A binder for this site on ATP synthase subunit delta from Jeotgalibaca porci faces two kinds of chemistry side by side. Nonpolar side chains on the target's helices offer a surface to bury, while nearby carboxylates are costly to take out of water without a polar partner. The binder here is a helical miniprotein of 64 residues. All structures and outcomes below are predictions from a model, with no experiment behind them.

Target sequence: MDQLENRYANALLELSEENGTLKEDVAQVARVRDALSERDVEQFLIHPHIANAKKQALLKTTFADQVSEQLMGLLFLMFDKQREQAIIPALNAFIDAANQKLGIVEARVVSAKELTEQELSHIHSILKKRLNKTVPIQTVVDPDVLGGFYILVDGQVFDGTLRTELLRMKERLKRGGAMDASKS

Starting binder: GLREELREIEEKIPRLAGKMAELVAAGASRKNRTSYRLFSTIYNYNVVEREKVKVEIKRVEALQ

The predicted pose of the binder on its target:
Amino acid sequence: MDQLENRYANALLELSEENGTLKEDVAQVARVRDALSERDVEQFLIHPHIANAKKQALLKTTFADQVSEQLMGLLFLMFDKQREQAIIPALNAFIDAANQKLGIVEARVVSAKELTEQELSHIHSILKKRLNKTVPIQTVVDPDVLGGFYILVDGQVFDGTLRTELLRMKERLKRGGAMDASKS
Amino acid sequence: GLREELREIEEKIPRLAGKMAELVAAGASRKNRTSYRLFSTIYNYNVVEREKVKVEIKRVEALQ
């Protein structure tokens, strides 16, 4: 609860709420998080022998007018405090907390084969109904997945019961049976 | 040592250049421009670092 990444995330969250820009800030932070999570980029940022000025220049050159001054300032502060390893965790913590306030839950669907639009629509509908929230879905294809797909929500794997319910619903629709939402 | 540092840098440079070339071929988008800027900056850093390490290797070997 008192983890370093949560302190940085809460500070940013408080500023976003004061500015009334939470939805826009979440989108901005998510883009930065995705860009910085690439292996060669992350290794550059956490490297103990690369000067802070070089890390700052990377961020300024890359994100220039795409990132608020408060986010850039937070990142530079974390360099000054030698807390580079907490950057990605702090951005994730901010996104999680902000999405909770916005009623958004990110889901990642990992499947053996690329899912059709119809399959994605079914998954989206089931997740939205079950979670009663807006559920943006990221898809990932991993041929090593056995038996179709699994879903990650809030860092938890829904490979068991939810996967089974989605497969049952898919089969009912394929055979023309009615879907009973009250049973979910 | 210095020679191992040089080897690691020289492996990164073509990998980064390859990633940049793939982004150019994939076309313009905000995501592709952002990724290109990241890899280009890290590429340039490694090119400079390669030359520094080469100079240091020459200096050390001249003392032998």

The binder's first helix meets the acids: R15 forms a salt bridge with target D40, L16 rests against that aspartate, and K19 pairs with target E38 and D40. Its second helix lays L38, F39, T41, I42 and Y45 across a surface that includes target V41, F44 and L58. Each round mutates the parent, meaning the best design so far.

## Round 1: R15P+F39V

R15P+F39V is predicted to bind worse than the starting parent. The mutations remove the arginine paired with target D40 and the ring lying on target E38 and V41, and the variant cannot be placed reliably. Proline may also distort the first helix, but the effects cannot be separated.

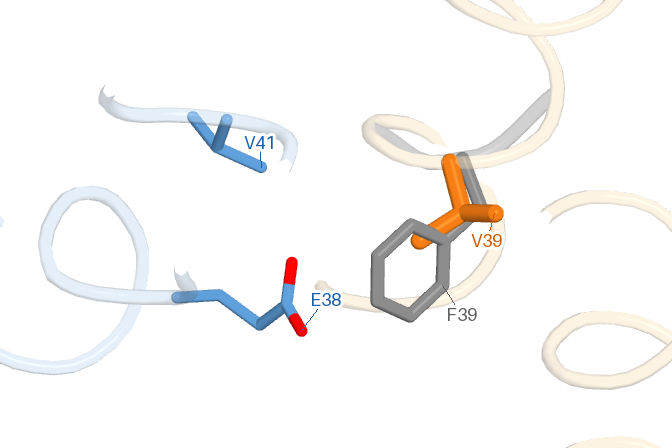
F39V near target E38 and V41, with the old side chain gray, the new one orange and target residues blue. Here and below, any dashes link polar atoms that lie close in one sampled model; the description keeps to bonds found in a majority of the models.

## Round 2: R37P+Y45W

Computed binding goes down with R37P+Y45W. In the parent, R37 hydrogen-bonds to the backbone of target T62, and Y45 sits against target F44, I50 and K54. The variant has no dependable pose, and either mutation could be responsible.

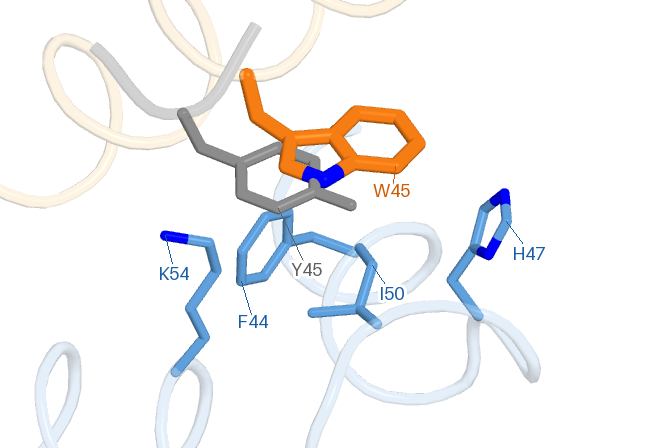
Y45W beside target F44, H47, I50 and K54.

## Round 3: R37P

R37P alone is predicted to be harmful. The pose is again uncertain, so proline is enough to do damage. Besides removing the side chain that reaches target T62, it lacks a backbone NH and probably disturbs the second helix.

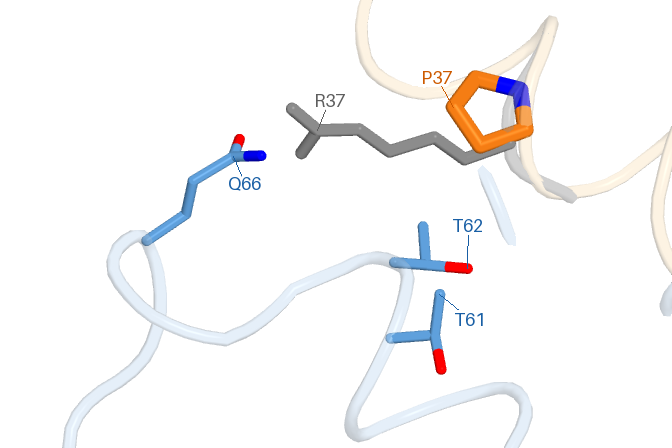
R37P beside target T61, T62 and Q66.

## Round 4: K19L+Y45L

K19L+Y45L is expected to be a much weaker binder. Leucine offers neither the charge that pairs with target E38 and D40 nor the ring that meets target F44. No clear binding arrangement emerges to show which loss matters more.

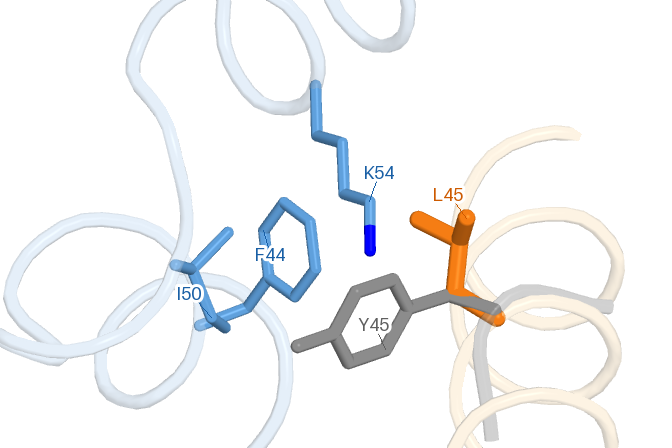
Y45L with target F44, I50 and K54.

## Round 5: K12L

K12L is predicted to be helpful and enters the parent. K12, on the first helix, has no lasting target contact, whereas L12 just grazes target D40. So light a touch explains little, though leucine may also steady the helix carrying R15 and K19.

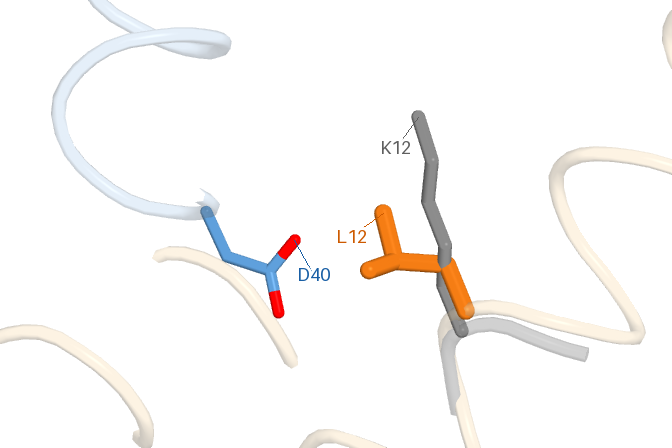
K12L near target D40.

## Round 6: G18R+R37K

With G18R+R37K, computed binding goes up, and both mutations are carried forward. Binder position 18 makes no consistent target contact before or after. K37 lies against target T62 as arginine does, and binder T34 gains a hydrogen bond to target Q66. Replacing a flexible glycine may stabilize the first helix, but neither mutation can be credited alone.

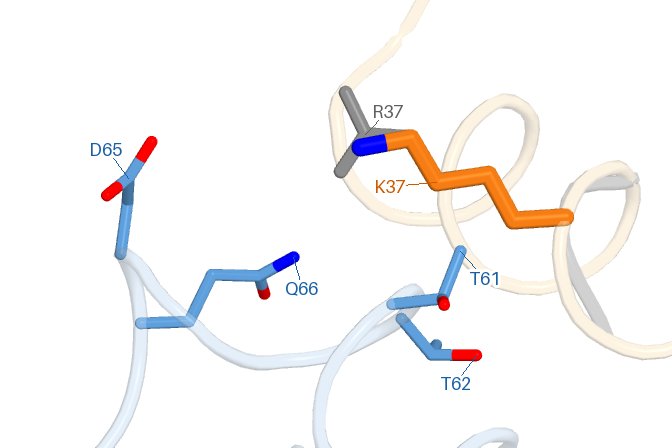
R37K with target T61, T62, D65 and Q66.

## Round 7: K19M

K19M is predicted to bind far worse. Methionine touches target E38 but cannot form lysine's salt bridges to target E38 and D40. New contacts elsewhere, including binder K31 with target D34, do not compensate. Since the two side chains are similar in size, charge is the likely difference.

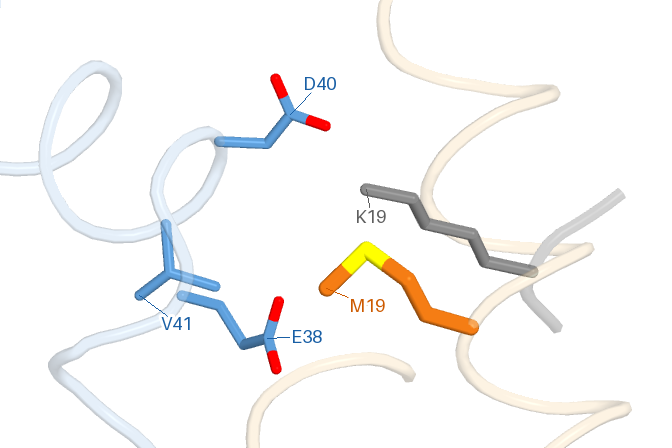
K19M beside target E38, D40 and V41.

## Round 8: R15Y

Computed binding drops sharply with R15Y. The model cannot settle on a placement, plausibly because a neutral ring cannot replace arginine's salt bridge to target D40.

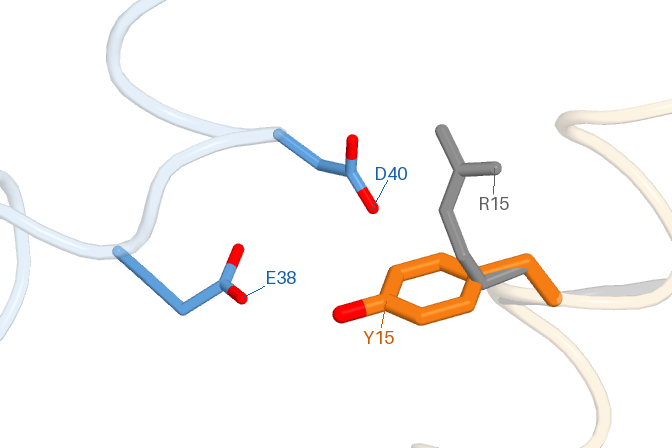
R15Y, laid onto the parent's pose, near target E38 and D40.

## Round 9: F39V+Y45W

F39V+Y45W is expected to be a far weaker binder. V39 only brushes target E38 and V41, which phenylalanine covers. W45 keeps target F44 and K54 but trades target I50 for A57 and L58, while binder K19 loses its bridge to target D40. Shrinking one side chain and enlarging another may reseat the helix.

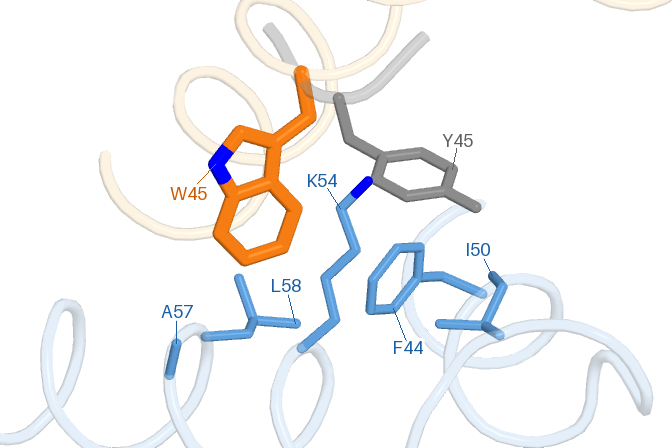
Y45W among target F44, I50, K54, A57 and L58.

## Round 10: I42L

I42L is predicted to be very harmful. Leucine retains target V41 and F44 and adds target L58, while binder L16 loses touch with target D40. These contacts do not explain so large a loss; isoleucine's branching close to the backbone may simply fit better.

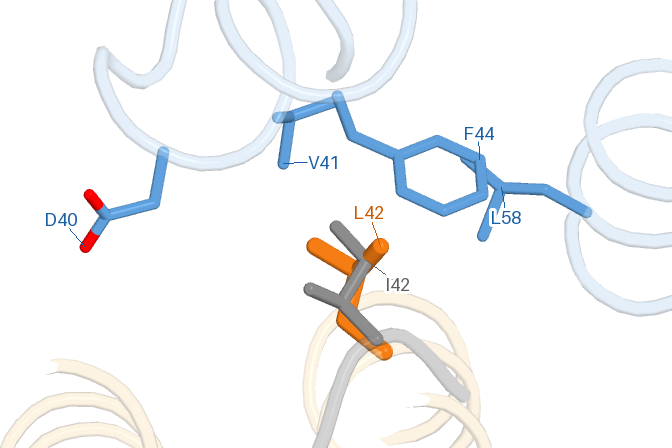
I42L with target D40, V41, F44 and L58.

## Round 11: R15T

The R15T variant is predicted to bind much worse. Threonine is short and uncharged, so it cannot reproduce the ion pair with target D40, and the binder's position becomes uncertain.

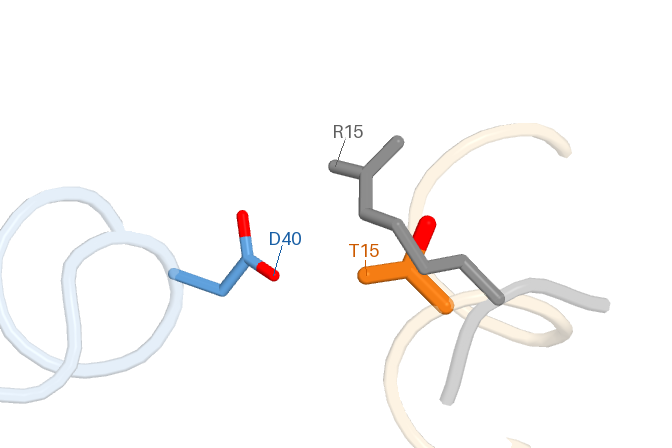
R15T near target D40.

## Round 12: K19Y

K19Y sends computed binding far down. Tyrosine contacts and hydrogen-bonds to target D40, but the salt bridges to target E38 and D40 disappear, as does binder L16's contact. Together with K19M, this suggests that neutral contacts are a poor substitute for charge here.

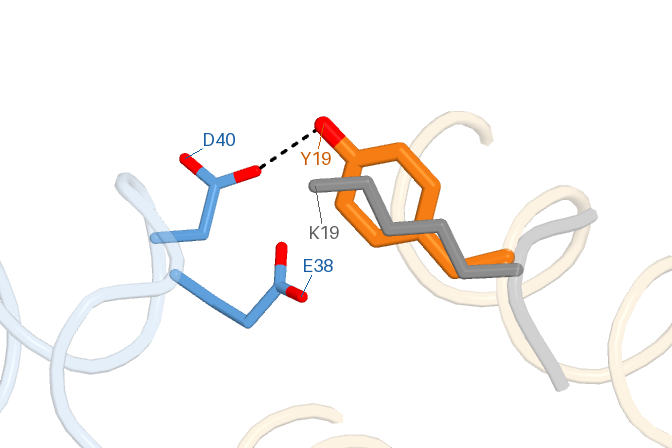
K19Y beside target E38 and D40.

## Round 13: R30Y+I42L

R30Y+I42L is expected to bind much more weakly. Tyrosine removes a positive charge close to target R31, but there is no trustworthy pose to inspect. Because I42L alone is predicted to be very harmful, the effect of R30Y stays unknown.

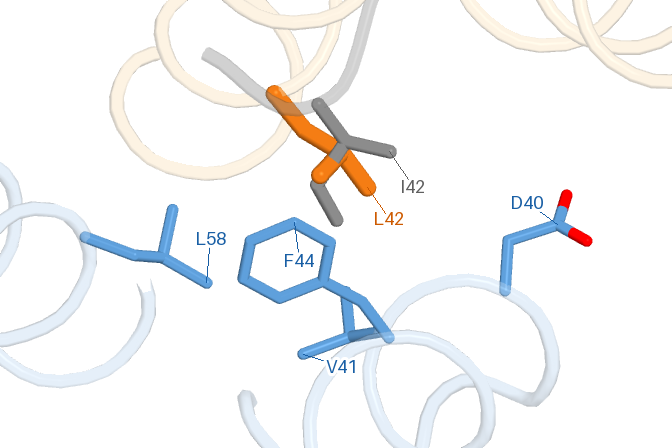
I42L among target D40, V41, F44 and L58.

## Round 14: L38S

Computed binding falls steeply with L38S. Leucine spans target A35, V41, L58 and T62, of which serine reaches only T62, and binder K19 also loses its bridge to target E38. A small polar side chain probably leaves this hydrophobic patch unfilled.

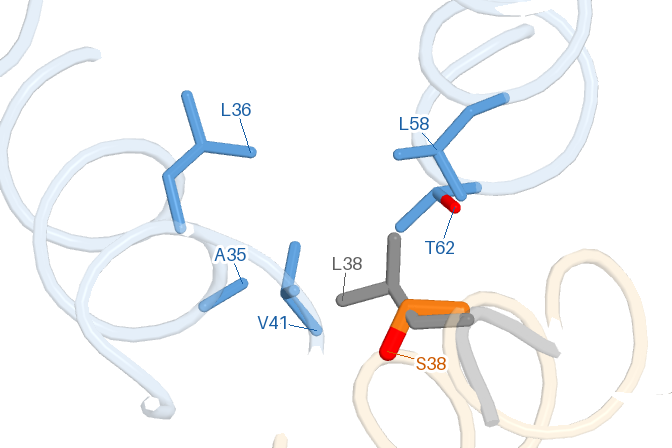
L38S with target A35, L36, V41, L58 and T62.

## Round 15: L16W

L16W is predicted to be strongly harmful. Tryptophan keeps target D40 and adds target V41, but binder L12, L38 and Y45 lose contact with target D40, L58 and K54, respectively. The bulky ring may push the rest of the interface out of place.

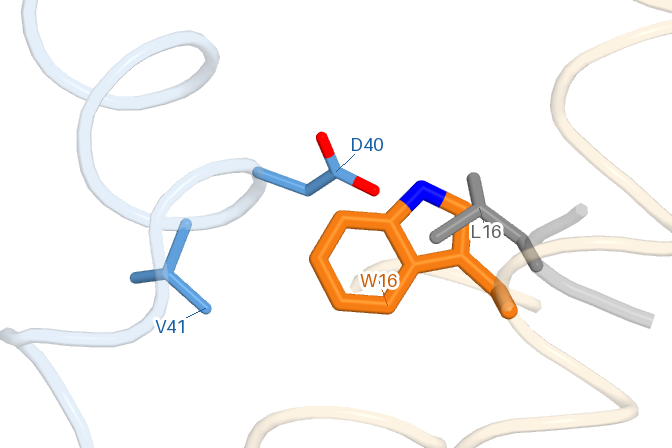
L16W beside target D40 and V41.

## Round 16: R15D

R15D is expected to make a far weaker binder. It puts a negative charge where arginine pairs with target D40, probably turning attraction into repulsion, although no reliable pose is available to confirm this.

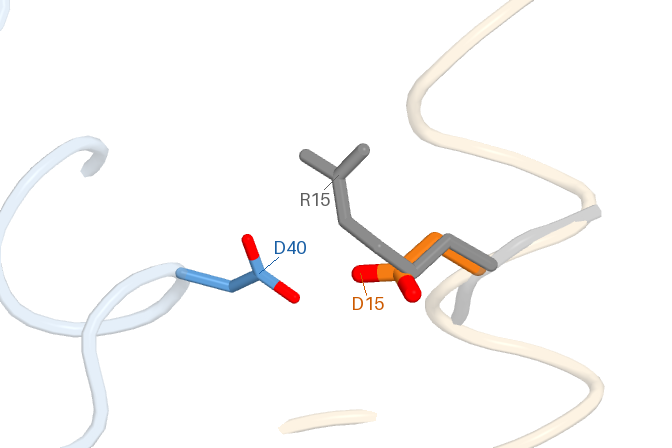
R15D near target D40.

## Round 17: R15K+L16R

R15K+L16R is predicted to bind worse. K15 preserves the salt bridge to target D40, and R16 adds its own where leucine only makes contact. However, binder K19 loses its bridge to that aspartate and binder L12 no longer touches it. The cations may be competing for the same carboxylate, though neither mutation is tested alone.

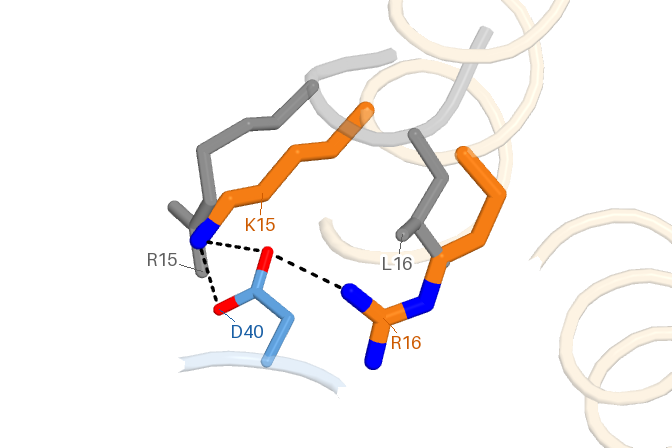
R15K+L16R around target D40.

## Round 18: S35M

S35M is expected to be a stronger binder and is kept. S35, on the second helix, makes no stable target contact, whereas methionine reaches target A35 and E38. Its long, flexible side chain probably buries surface that serine leaves exposed.

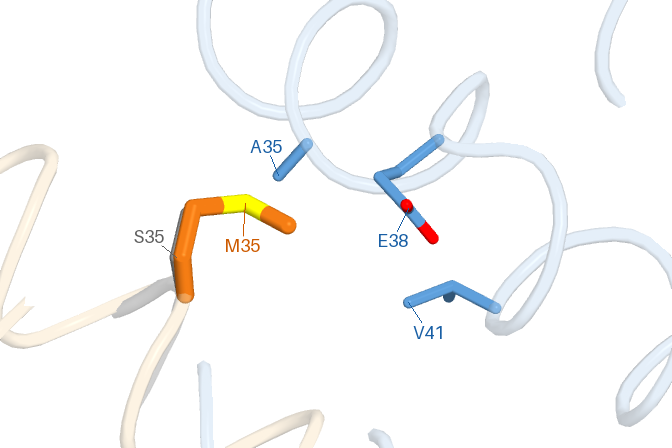
S35M with target A35, E38 and V41.

## The resulting design

The best design of the series carries K12L+G18R+S35M+R37K. It is predicted to bind far better than the start, and its interface is modelled with confidence.

Final binder: GLREELREIEELIPRLARKMAELVAAGASRKNRTMYKLFSTIYNYNVVEREKVKVEIKRVEALQ

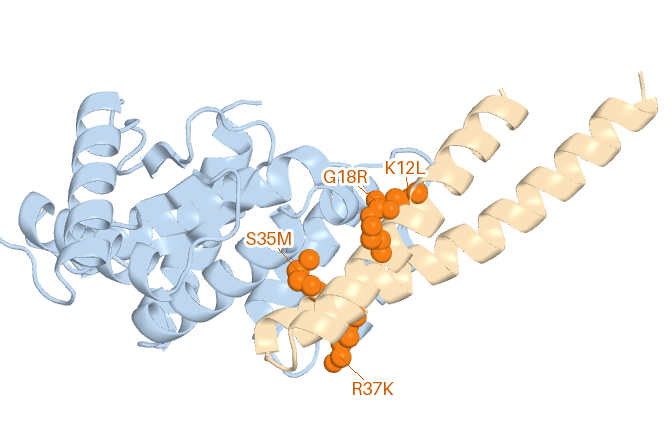
The whole final complex, with the target pale blue, the binder pale orange and side chains that differ from the start as orange spheres.

On the binder's first helix, the predictions favor positive charge at R15 and K19, facing target D40 and E38, with moderately sized leucines at 12 and 16. On the second, they favor a closely fitted, largely nonpolar face: leucine at 38, isoleucine at 42 and methionine at 35, together covering target A35, V41, F44 and L58. The binder's aromatic F39 and Y45 also appear worth keeping, and R18 with K37 is favored, though the evidence for these comes only from paired mutations.

The predictions argue against neutral or acidic replacements for binder R15, neutral ones for K19, and proline within the helices. They also disfavor a small polar residue at binder position 38 and extra bulk at 16. At position 42, even exchanging isoleucine for its isomer is predicted to be costly, so side-chain shape deserves as much attention as hydrophobicity.